# Antibody Fv variants against a Mesorhizobium DUF982 protein

The target is a DUF982 domain-containing protein from Mesorhizobium.

Target sequence: MTKKSFGRPVPILVGLGFPRHVENIWQAYDVLNEWPSRGPAHKAAFDACRAGLADEVDAETVRAAFEAFARKAGILAHDVAAEIPAGTNPTAVRDVG

Starting Fv, with heavy (HC) and light (LC) chains each numbered sequentially: VH: QLQLQESGPGLVKPSETLTLTCTVSGGSISTRPQLWVWIRQPPGKGLEWIGHIDSSGSANYNPSLKSRVTVSVDTSKNQFSLKLNSVAATDTALYYCARIRITVRSGGEYIWGQGTLVTVSS VL: QSALTQPASVSGSPGQSITISCTGTSSDSELYTVISWYQQHPGKAPELMIYKDSERPSGVSDRFSGSKSGNTASLTISGLQAEDEADYYCSSYLNDGHEVFGGGTKLTVL

This is the structural model for those sequences.
């Protein structure tokens, strides 16, 4: 049986900023199932997860595809943290419902 | 619509164990991904996160309380509970149960219970 | 107890701007989490004002804004009004998923 755990977690921020650590192919698959839209990066990561569960690719191949999806989706934790520099204007426009 | 209601004793003696239960209605405690949370506030003081639990029973606790606290979930009763051992006067507080969603979709504010005051007094 | 430090109180006059700070002790875990701000009026549960350092939920006035620089987050309230008088808490999720609240700041509107 091929290992399904990632060597390093893929950290994503969800909800109000809760850190979900995606540690294996099953958890990556859950995130992809929750995602509301199905673009090319989503399909690539979804297909990679299925291939990994079928022992056709290793877990690190799946991790790379999932990380690419998370980056494209704007939820990769280190990208979000790095984009909040000192002195950001707090009055910047935000959605108001 | 989801509603949370705390229940338990309003008065507990020092050194005893405080047990509170939160009853969830208008939704299922088993729905994932979300966290079931205990937060307390001593009178006139700030908010203190106690801990949270998911529907599978995986819990996380405030390090300052970890030795005395247990949070548990009973999916068959749609409830989750707080157990705080060896209480002292400093555990007197308004206790809230709450729910927060940890989905990848936007939003997910706390849904708060009404709060229940627990006084620790001899 | 709290890793997030806030001033105990701040005050301002109607129409002015005030800023409340929230400073954490830096660690590797803060690279993956962001700051939320809550407003609490007496006798009520806290209400979310800002999340992910600077985002406003629907229905929150644009007089409220948030920012973060290093390990210090700031909530700014412009055009101060009497109803802004409340307690304000910052919070963050740490890397392991537990939540920390700041000690709270009482805002008085003079």
């Amino acid at each position: 049986m091929t290992k399904k755990s990632f060597g390093r977690p893929v950290p994503i921020l969800v909800g109000l900023g809760f850190p979900r650590h995606v540690e294996n192919i099953w958890q990556a698959y859950d995130v992809l199932n929750e995602w509301p839209s199905r673009g090319p990066a989503h399909k690539a990561a979804f297909d990679a997860c299925r291939a990994g569960l079928a022992d056709e690719v290793d877990a690190e191949t799946v991790r790379a595809a999932f990380e690419a999806f998370a980056r494209k989706a704007g939820i990769l934790a280190h990208d979000v943290a790095a984009e909040i520099p000192a002195g950001t204007n707090p009055t910047a426009v935000r959605d108001v419902g | 619509q989801l509603q949370l209601q705390e229940s338990g004793p309003g008065l507990v003696k020092p050194s005893e164990t405080l047990t509170l239960t939160c009853t969830v209605s208008g939704g299922s405690i088993s729905t994932r991904p979300q966290l079931w949370v205990w937060i307390r506030q001593p009178p006139g003081k700030g908010l203190e996160w106690i801990g949270h639990i998911d529907s599978s029973g995986s819990a996380n606790y405030n390090p300052s309380l970890k030795s005395r606290v247990t949070v548990s979930v009973d999916t068959s009763k749609n409830q989750f509970s707080l157990k705080l051992n060896s209480v002292a006067a400093t555990d007197t507080a308004l206790y809230y149960c709450a729910r927060i969603r940890i989905t990848v979709r936007s939003g997910g504010e706390y849904i708060w219970g009404q709060g229940t005051l627990v006084t620790v007094s001899s | 107890q709290s890793a997030l430090t806030q001033p105990a109180s701040v005050s301002g006059s109607p129409g002015q701007s005030i800023t409340i700070s929230c400073t954490g002790t830096s660690s590797d875990s803060e690279l993956y989490t962001v700051i939320s701000w809550y407003q609490q009026h007496p006798g009520k549960a806290p209400e979310l004002m800002i999340y992910k350092d600077s985002e406003r939920p629907s229905g929150v006035s644009d007089r409220f804004s948030g920012s973060k620089s290093g390990n210090t987050a700031s909530l700014t309230i412009s055009g101060l009004q009497a109803e802004d008088e409340a307690d304000y808490y910052c919070s963050s999720y740490l890397n392991d998923g537990h939540e920390v609240f700041g000690g709270g700041t009482k805002l008085t509107v003079l």

All structures and effects on binding are computed predictions, not measurements.

## Round 1

HC Leu35 to Ile, HC Thr103 to Val, HC Val104 to Ile and LC Ser36 to Met together give a large predicted loss. In the starting Fv, HC Leu35 rests against target Phe18, HC Thr103 forms a backbone hydrogen bond with target Gly15, and HC Val104 sits among target Val14, Glu34 and Trp35. LC Ser36 grazes target Leu16.

Larger side chains at HC 104 or LC 36 might crowd these sites, but the variant cannot be placed reliably, and no single edit can be blamed. The starting Fv remains the working design.

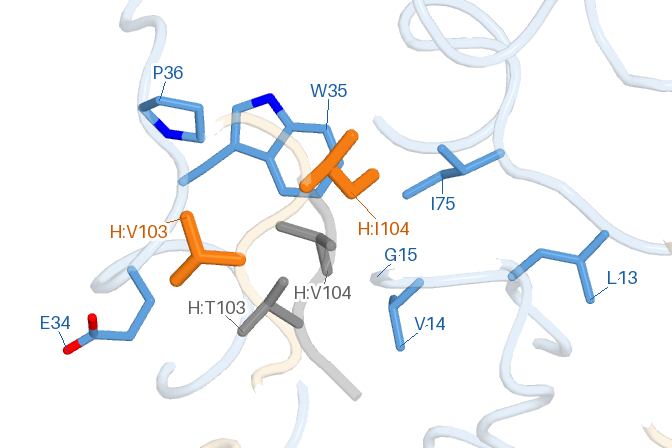
HC Val104 to Ile and HC Thr103 to Val, with old side chains in gray, new ones in orange, and target residues including Val14, Gly15, Glu34 and Trp35 in blue. Dashes in these pictures mark polar contacts in a single prediction; the text counts only contacts that most of the models share.

## Round 2

With HC Pro33 to Gly, in CDR-H1, the Fv is predicted to bind more tightly. The proline only brushes target Arg20 and Glu34, and the glycine holds no consistent contact. The pose shifts, so removing the rigid ring may help by letting the loop settle differently. The edit enters the working design.

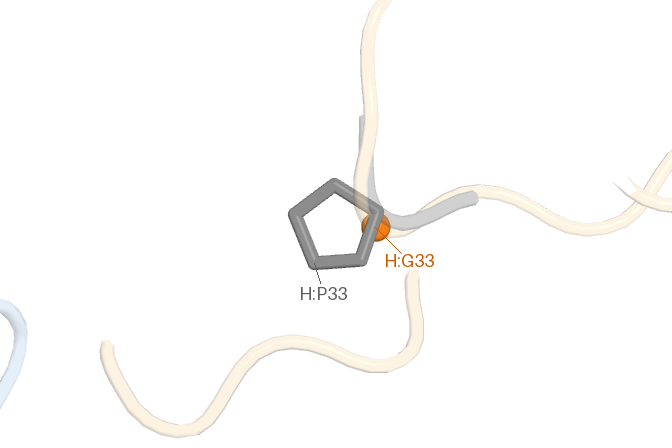
HC Pro33 to Gly, with the old binder laid onto the new pose and no target residue close enough to draw.

## Round 3

HC Glu109 to Thr, in CDR-H3, leaves predicted binding about the same. Both residues skim target Leu16, suggesting that the negative charge matters little here. A shift in pose brings LC Tyr93 against target Gly17 without evident benefit, and the edit is not kept.

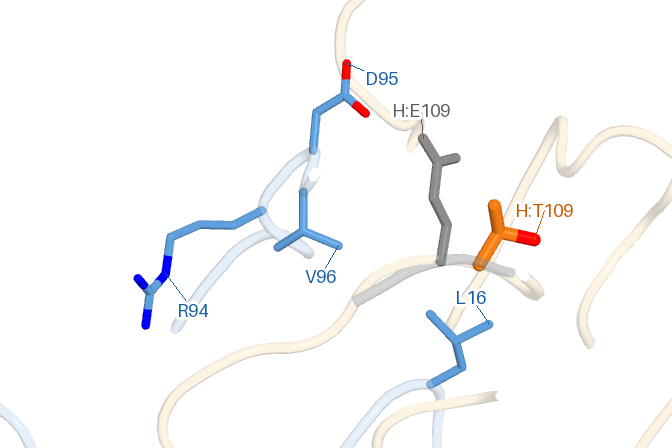
HC Glu109 to Thr, with target Leu16, Arg94, Asp95 and Val96.

## Round 4

LC Lys52 to Thr, in CDR-L2, makes the modelled interaction weaker. Lysine lightly touches target Gly15 and Leu16, whereas the shorter, branched threonine reaches only Gly15. The lost reach may matter, although HC Tyr110 gains packing against target Leu16 in the altered pose, so the contacts explain little. LC Lys52 stays.

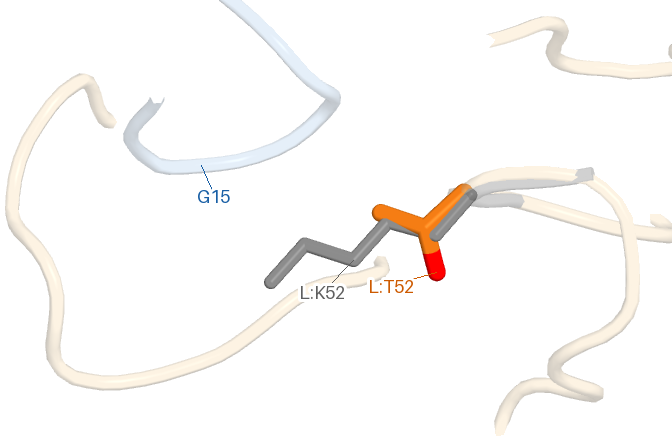
LC Lys52 to Thr beside target Gly15, with the old binder laid onto the new pose.

## Round 5

After HC Ile111 to Glu, in CDR-H3, the modelled interaction is essentially as strong as before. Neither side chain engages the target steadily. As the Fv moves, HC Tyr110 replaces HC Ile100 against target Leu16, plausibly an even exchange of hydrophobic contacts. The edit is set aside.

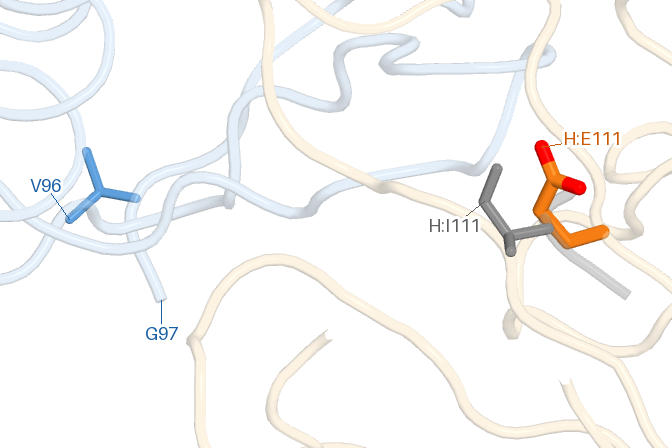
HC Ile111 to Glu, with target Val96 and Gly97.

## Round 6

HC Arg32 to Lys, in CDR-H1, brings neither a predicted gain nor a loss. The positive charge is preserved, but arginine's marginal contact with target Asp30 disappears, while LC Val34 moves against target Leu13. These small differences may offset each other, and the working design keeps arginine.

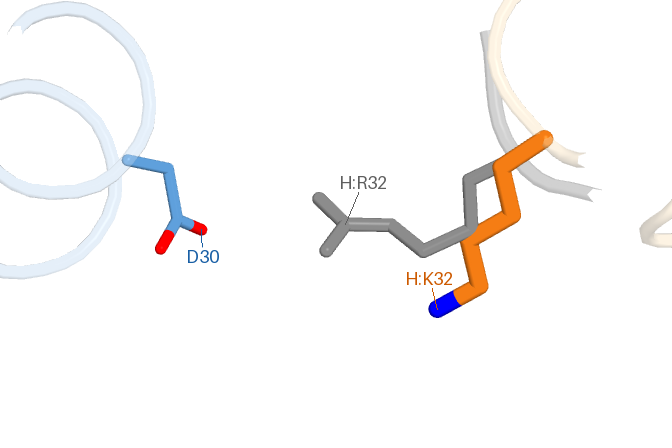
HC Arg32 to Lys near target Asp30.

## Round 7

Combining HC Arg101 to Asp, HC Val104 to Gly, HC Gly108 to Trp and HC Glu109 to Gln produces a far poorer predicted binder. All lie in CDR-H3. Before the edits, HC Val104 nestles against target Val14, Glu34 and Trp35, while the others merely graze target Gly15 or Leu16.

Glycine removes that packing side chain, tryptophan adds bulk where there was none, and aspartate reverses a charge. Any of these could disturb the loop, but without a dependable pose the cause stays open. None is carried forward.

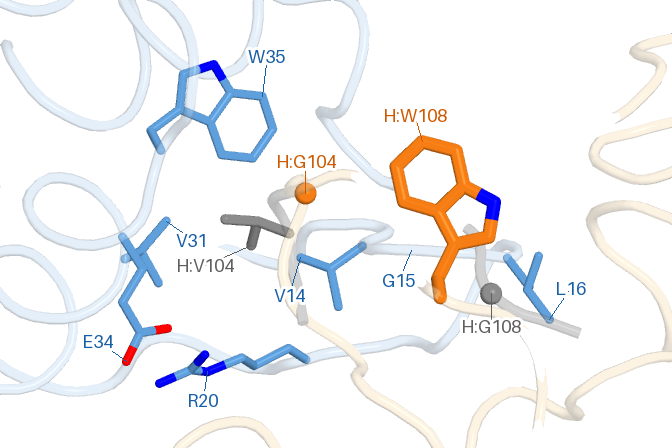
HC Val104 to Gly and HC Gly108 to Trp, with target residues including Val14, Leu16, Glu34 and Trp35.

## Round 8

With HC Leu35 to His, HC Arg101 to Tyr, HC Glu109 to Tyr and LC Pro57 to Asp, the modelled interface deteriorates sharply. Of the original residues, only HC Leu35 makes a substantial contact, with target Phe18. A more polar histidine may suit that aromatic surface less well, or the tyrosines may reshape CDR-H3. The variant's placement is too uncertain to tell, and the working design is unchanged.

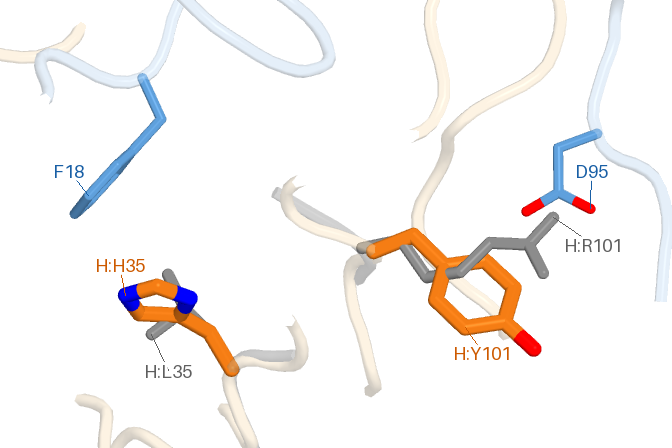
HC Leu35 to His and HC Arg101 to Tyr, with the variant laid onto the earlier pose beside target Phe18 and Asp95.

## Round 9

LC Leu31 to Arg, in CDR-L1, gives a comparable predicted binder. Leucine's slight contact with target Ala81 is lost, and arginine finds no steady partner. The shifted pose sets HC Val104 against target Val31, LC Val34 against target Leu13 and LC Tyr93 against target Gly17. This extra packing yields no net advantage, and the edit is dropped.

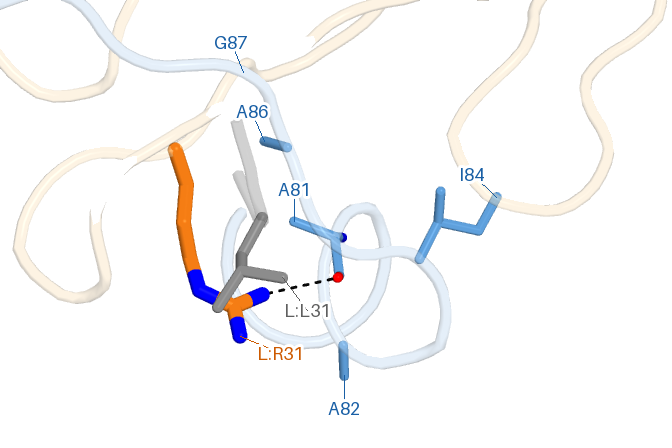
LC Leu31 to Arg near target Ala81, Ala82 and Ile84, with the old binder laid onto the new pose.

## Round 10

LC Glu55 to Lys, in CDR-L2, has little effect on predicted binding. Neither residue maintains contact with the target, which probably explains why a charge reversal is tolerated. LC Tyr93 again meets target Gly17 as the pose adjusts. The glutamate is retained.

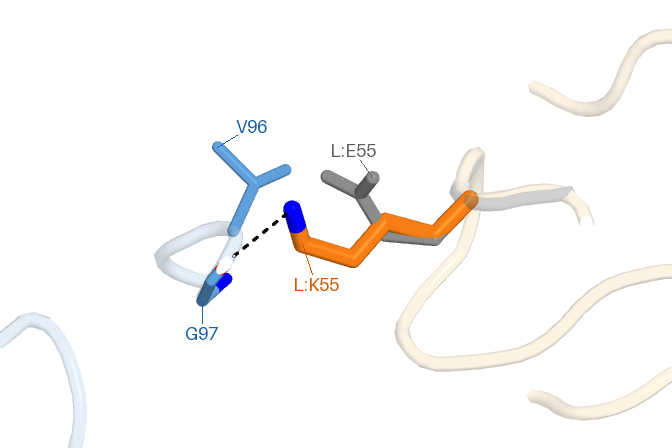
LC Glu55 to Lys with target Val96 and Gly97, the old binder being laid onto the new pose.

## Round 11

Changing LC Ser54 to Ile, also in CDR-L2, leaves the modelled interaction at similar strength. Like serine, the hydrophobic isoleucine has no lasting target contact. LC Val34 and LC Tyr93 shift against target Leu13 and Gly17, respectively, again without benefit. The edit is not adopted.

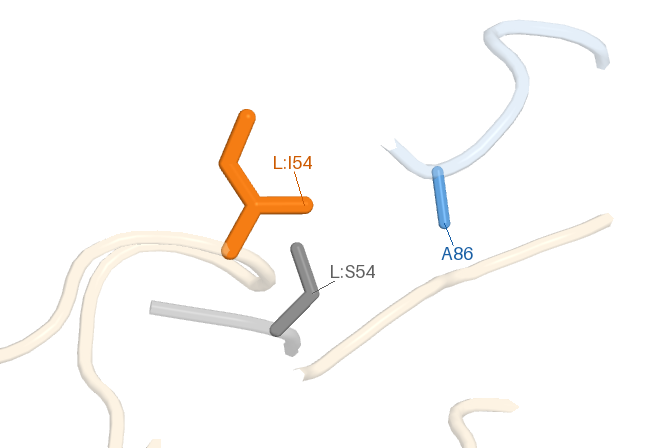
LC Ser54 to Ile, with target Ala86.

## Round 12

LC Tyr32 to Leu, in CDR-L1, is predicted to be roughly neutral. Tyrosine only skims target Ala77, and leucine loses that contact, so the aromatic ring appears dispensable. In the new pose LC Thr33 lies against target Pro19 and LC Tyr93 against target Gly17. The working design stays as it is.

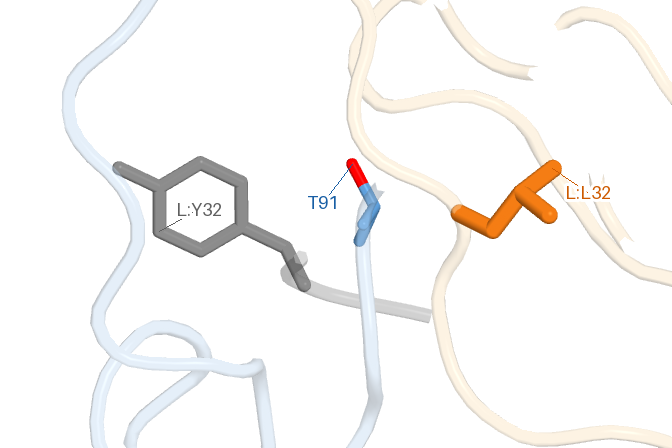
LC Tyr32 to Leu with target Thr91, the old binder being laid onto the new pose.

## Round 13

LC Asn95 to Leu, in CDR-L3, makes the modelled interaction stronger. Both residues form a backbone hydrogen bond to target His21, so that link does not require asparagine. The pose shifts: LC Thr33 gains a hydrogen bond to the backbone of target Gly17, LC Tyr93 settles against the same glycine, and HC Val104 leaves target Val14.

Leucine adds no contact of its own, so its benefit may be indirect, through the seating of the light chain. The edit joins HC Gly33 in the working design.

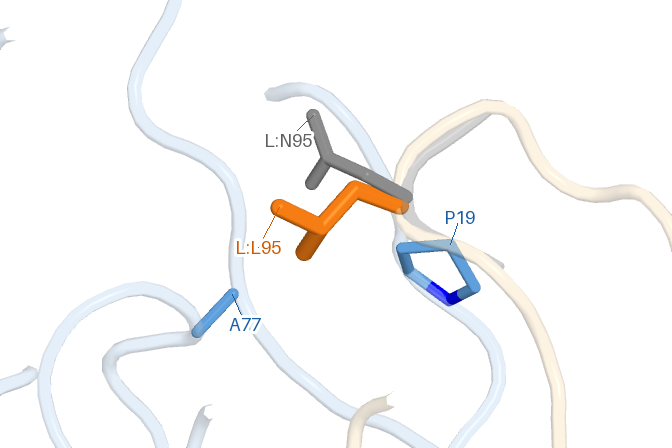
LC Asn95 to Leu near target Pro19 and Ala77, with the old binder laid onto the new pose.

## Round 14

With HC Gly33 to Tyr, HC Leu35 to Ile, HC Gly108 to Ala and LC Ser36 to Asn, the modelled interface improves. Where glycine had no steady contact, HC Tyr33 lies against target Arg20 and hydrogen-bonds to target Asp30, a dual role suited to a ring bearing a hydroxyl. LC Asn36, longer than serine, turns a faint contact with target Leu16 into a hydrogen bond to its backbone. HC Ile35 preserves the packing on target Phe18, suggesting that this edit alone does not explain Round 1. HC Ala108, like glycine, grazes target Leu16.

As the Fv repositions, HC His52 meets target Phe18, and HC Ile102 gains packing with target Val14 and a backbone hydrogen bond to target Arg20. In exchange, HC Ile100 leaves target Leu16, and the hydrogen bonds from HC Thr103 to target Gly15 and LC Thr33 to target Gly17 disappear. The tyrosine and asparagine are plausible contributors, but neither is tested alone. All four edits are carried forward.

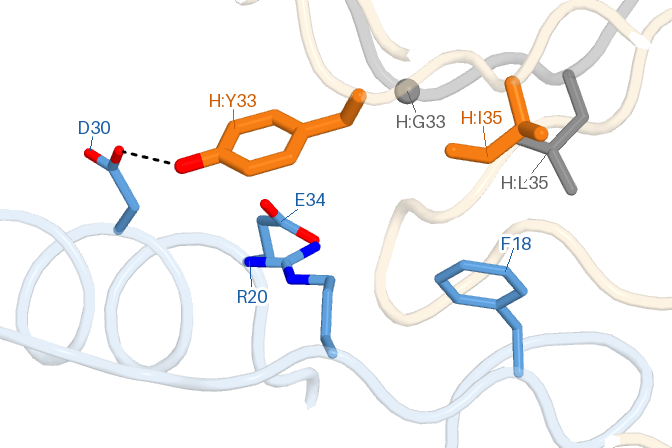
HC Gly33 to Tyr and HC Leu35 to Ile, with target Phe18, Arg20, Asp30 and Glu34.

## Round 15

A variant carrying HC Tyr33 to Met, HC Ser106 to Arg, HC Tyr110 to Trp and LC Gly97 to Tyr is predicted to bind more weakly. Methionine still rests on target Arg20 but loses the hydrogen bond to target Asp30. HC Arg106 gives up serine's light contact with target Gly15, HC Trp110 stays against target Leu16, and LC Tyr97 covers target Phe18, Pro19 and His21, where glycine made only slight contact.

Elsewhere, HC Val104 trades target Val31 for Val14, HC Ile102 loses target Val14, and HC Ala108 closes on target Leu16. The missing hydrogen bond or the rearranged CDR-H3 may outweigh the added packing, though the edits cannot be separated. They are not kept.

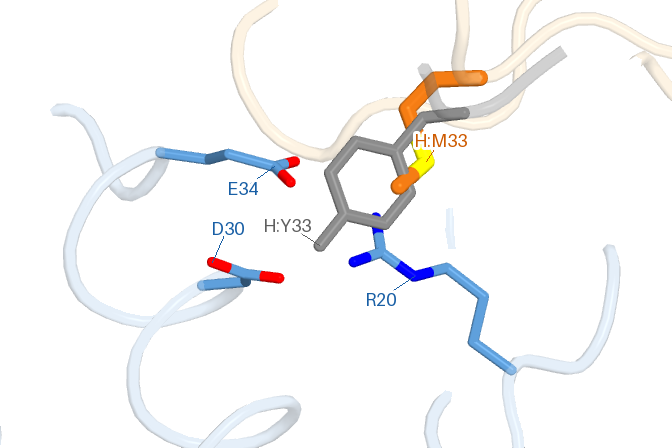
HC Tyr33 to Met, with target Arg20, Asp30 and Glu34.

## Final design

The Round 14 variant is the best overall and a far better predicted binder than the start. It differs by HC Pro33 to Tyr, HC Leu35 to Ile, HC Gly108 to Ala, LC Ser36 to Asn and LC Asn95 to Leu. Its interface is modelled with moderate confidence.

Final sequence: VH: QLQLQESGPGLVKPSETLTLTCTVSGGSISTRYQIWVWIRQPPGKGLEWIGHIDSSGSANYNPSLKSRVTVSVDTSKNQFSLKLNSVAATDTALYYCARIRITVRSGAEYIWGQGTLVTVSS VL: QSALTQPASVSGSPGQSITISCTGTSSDSELYTVINWYQQHPGKAPELMIYKDSERPSGVSDRFSGSKSGNTASLTISGLQAEDEADYYCSSYLLDGHEVFGGGTKLTVL

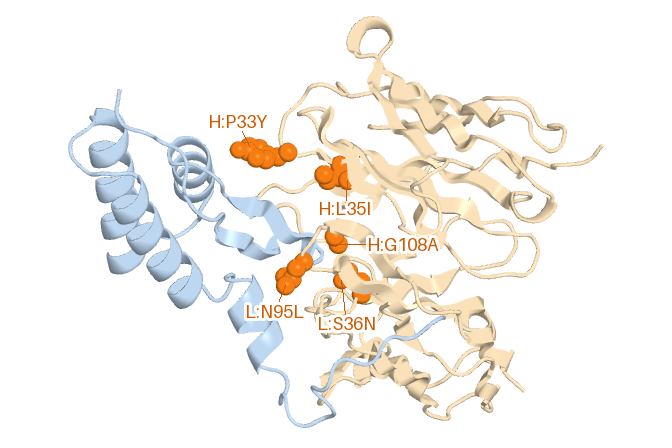
The final complex, with the target pale blue, the binder pale orange and side chains that differ from the start as orange spheres.

## What the target wants from a binder

The predictions favor hydrophobic and aromatic cover for the target stretch from Leu13 to His21. HC Tyr110 and LC Leu48, Tyr51 and Tyr93 surround target Leu16, while HC Ile35, His52 and Ile102 join LC Tyr93 on target Phe18. Nearby, the compact HC Val104 fits against target Val31, Glu34 and Trp35.

Around this core, they favor well-placed polar groups: tyrosine at HC 33 for target Arg20 and Asp30, and asparagine at LC 36 for the backbone of target Leu16, both supported only as part of a combined change. HC Ile102 and LC Leu95 add backbone hydrogen bonds to target Arg20 and His21, respectively. HC Arg32 forms a salt bridge with target Asp30, although lysine does equally well in an earlier design.

Single edits favor leucine over asparagine at LC 95 and argue against proline at HC 33 and threonine at LC 52. The predictions also disfavor the combined changes that replace HC Val104 or put histidine at HC 35. Most edits at the fringe of the interface change little, and added packing alone does not reliably bring a predicted gain.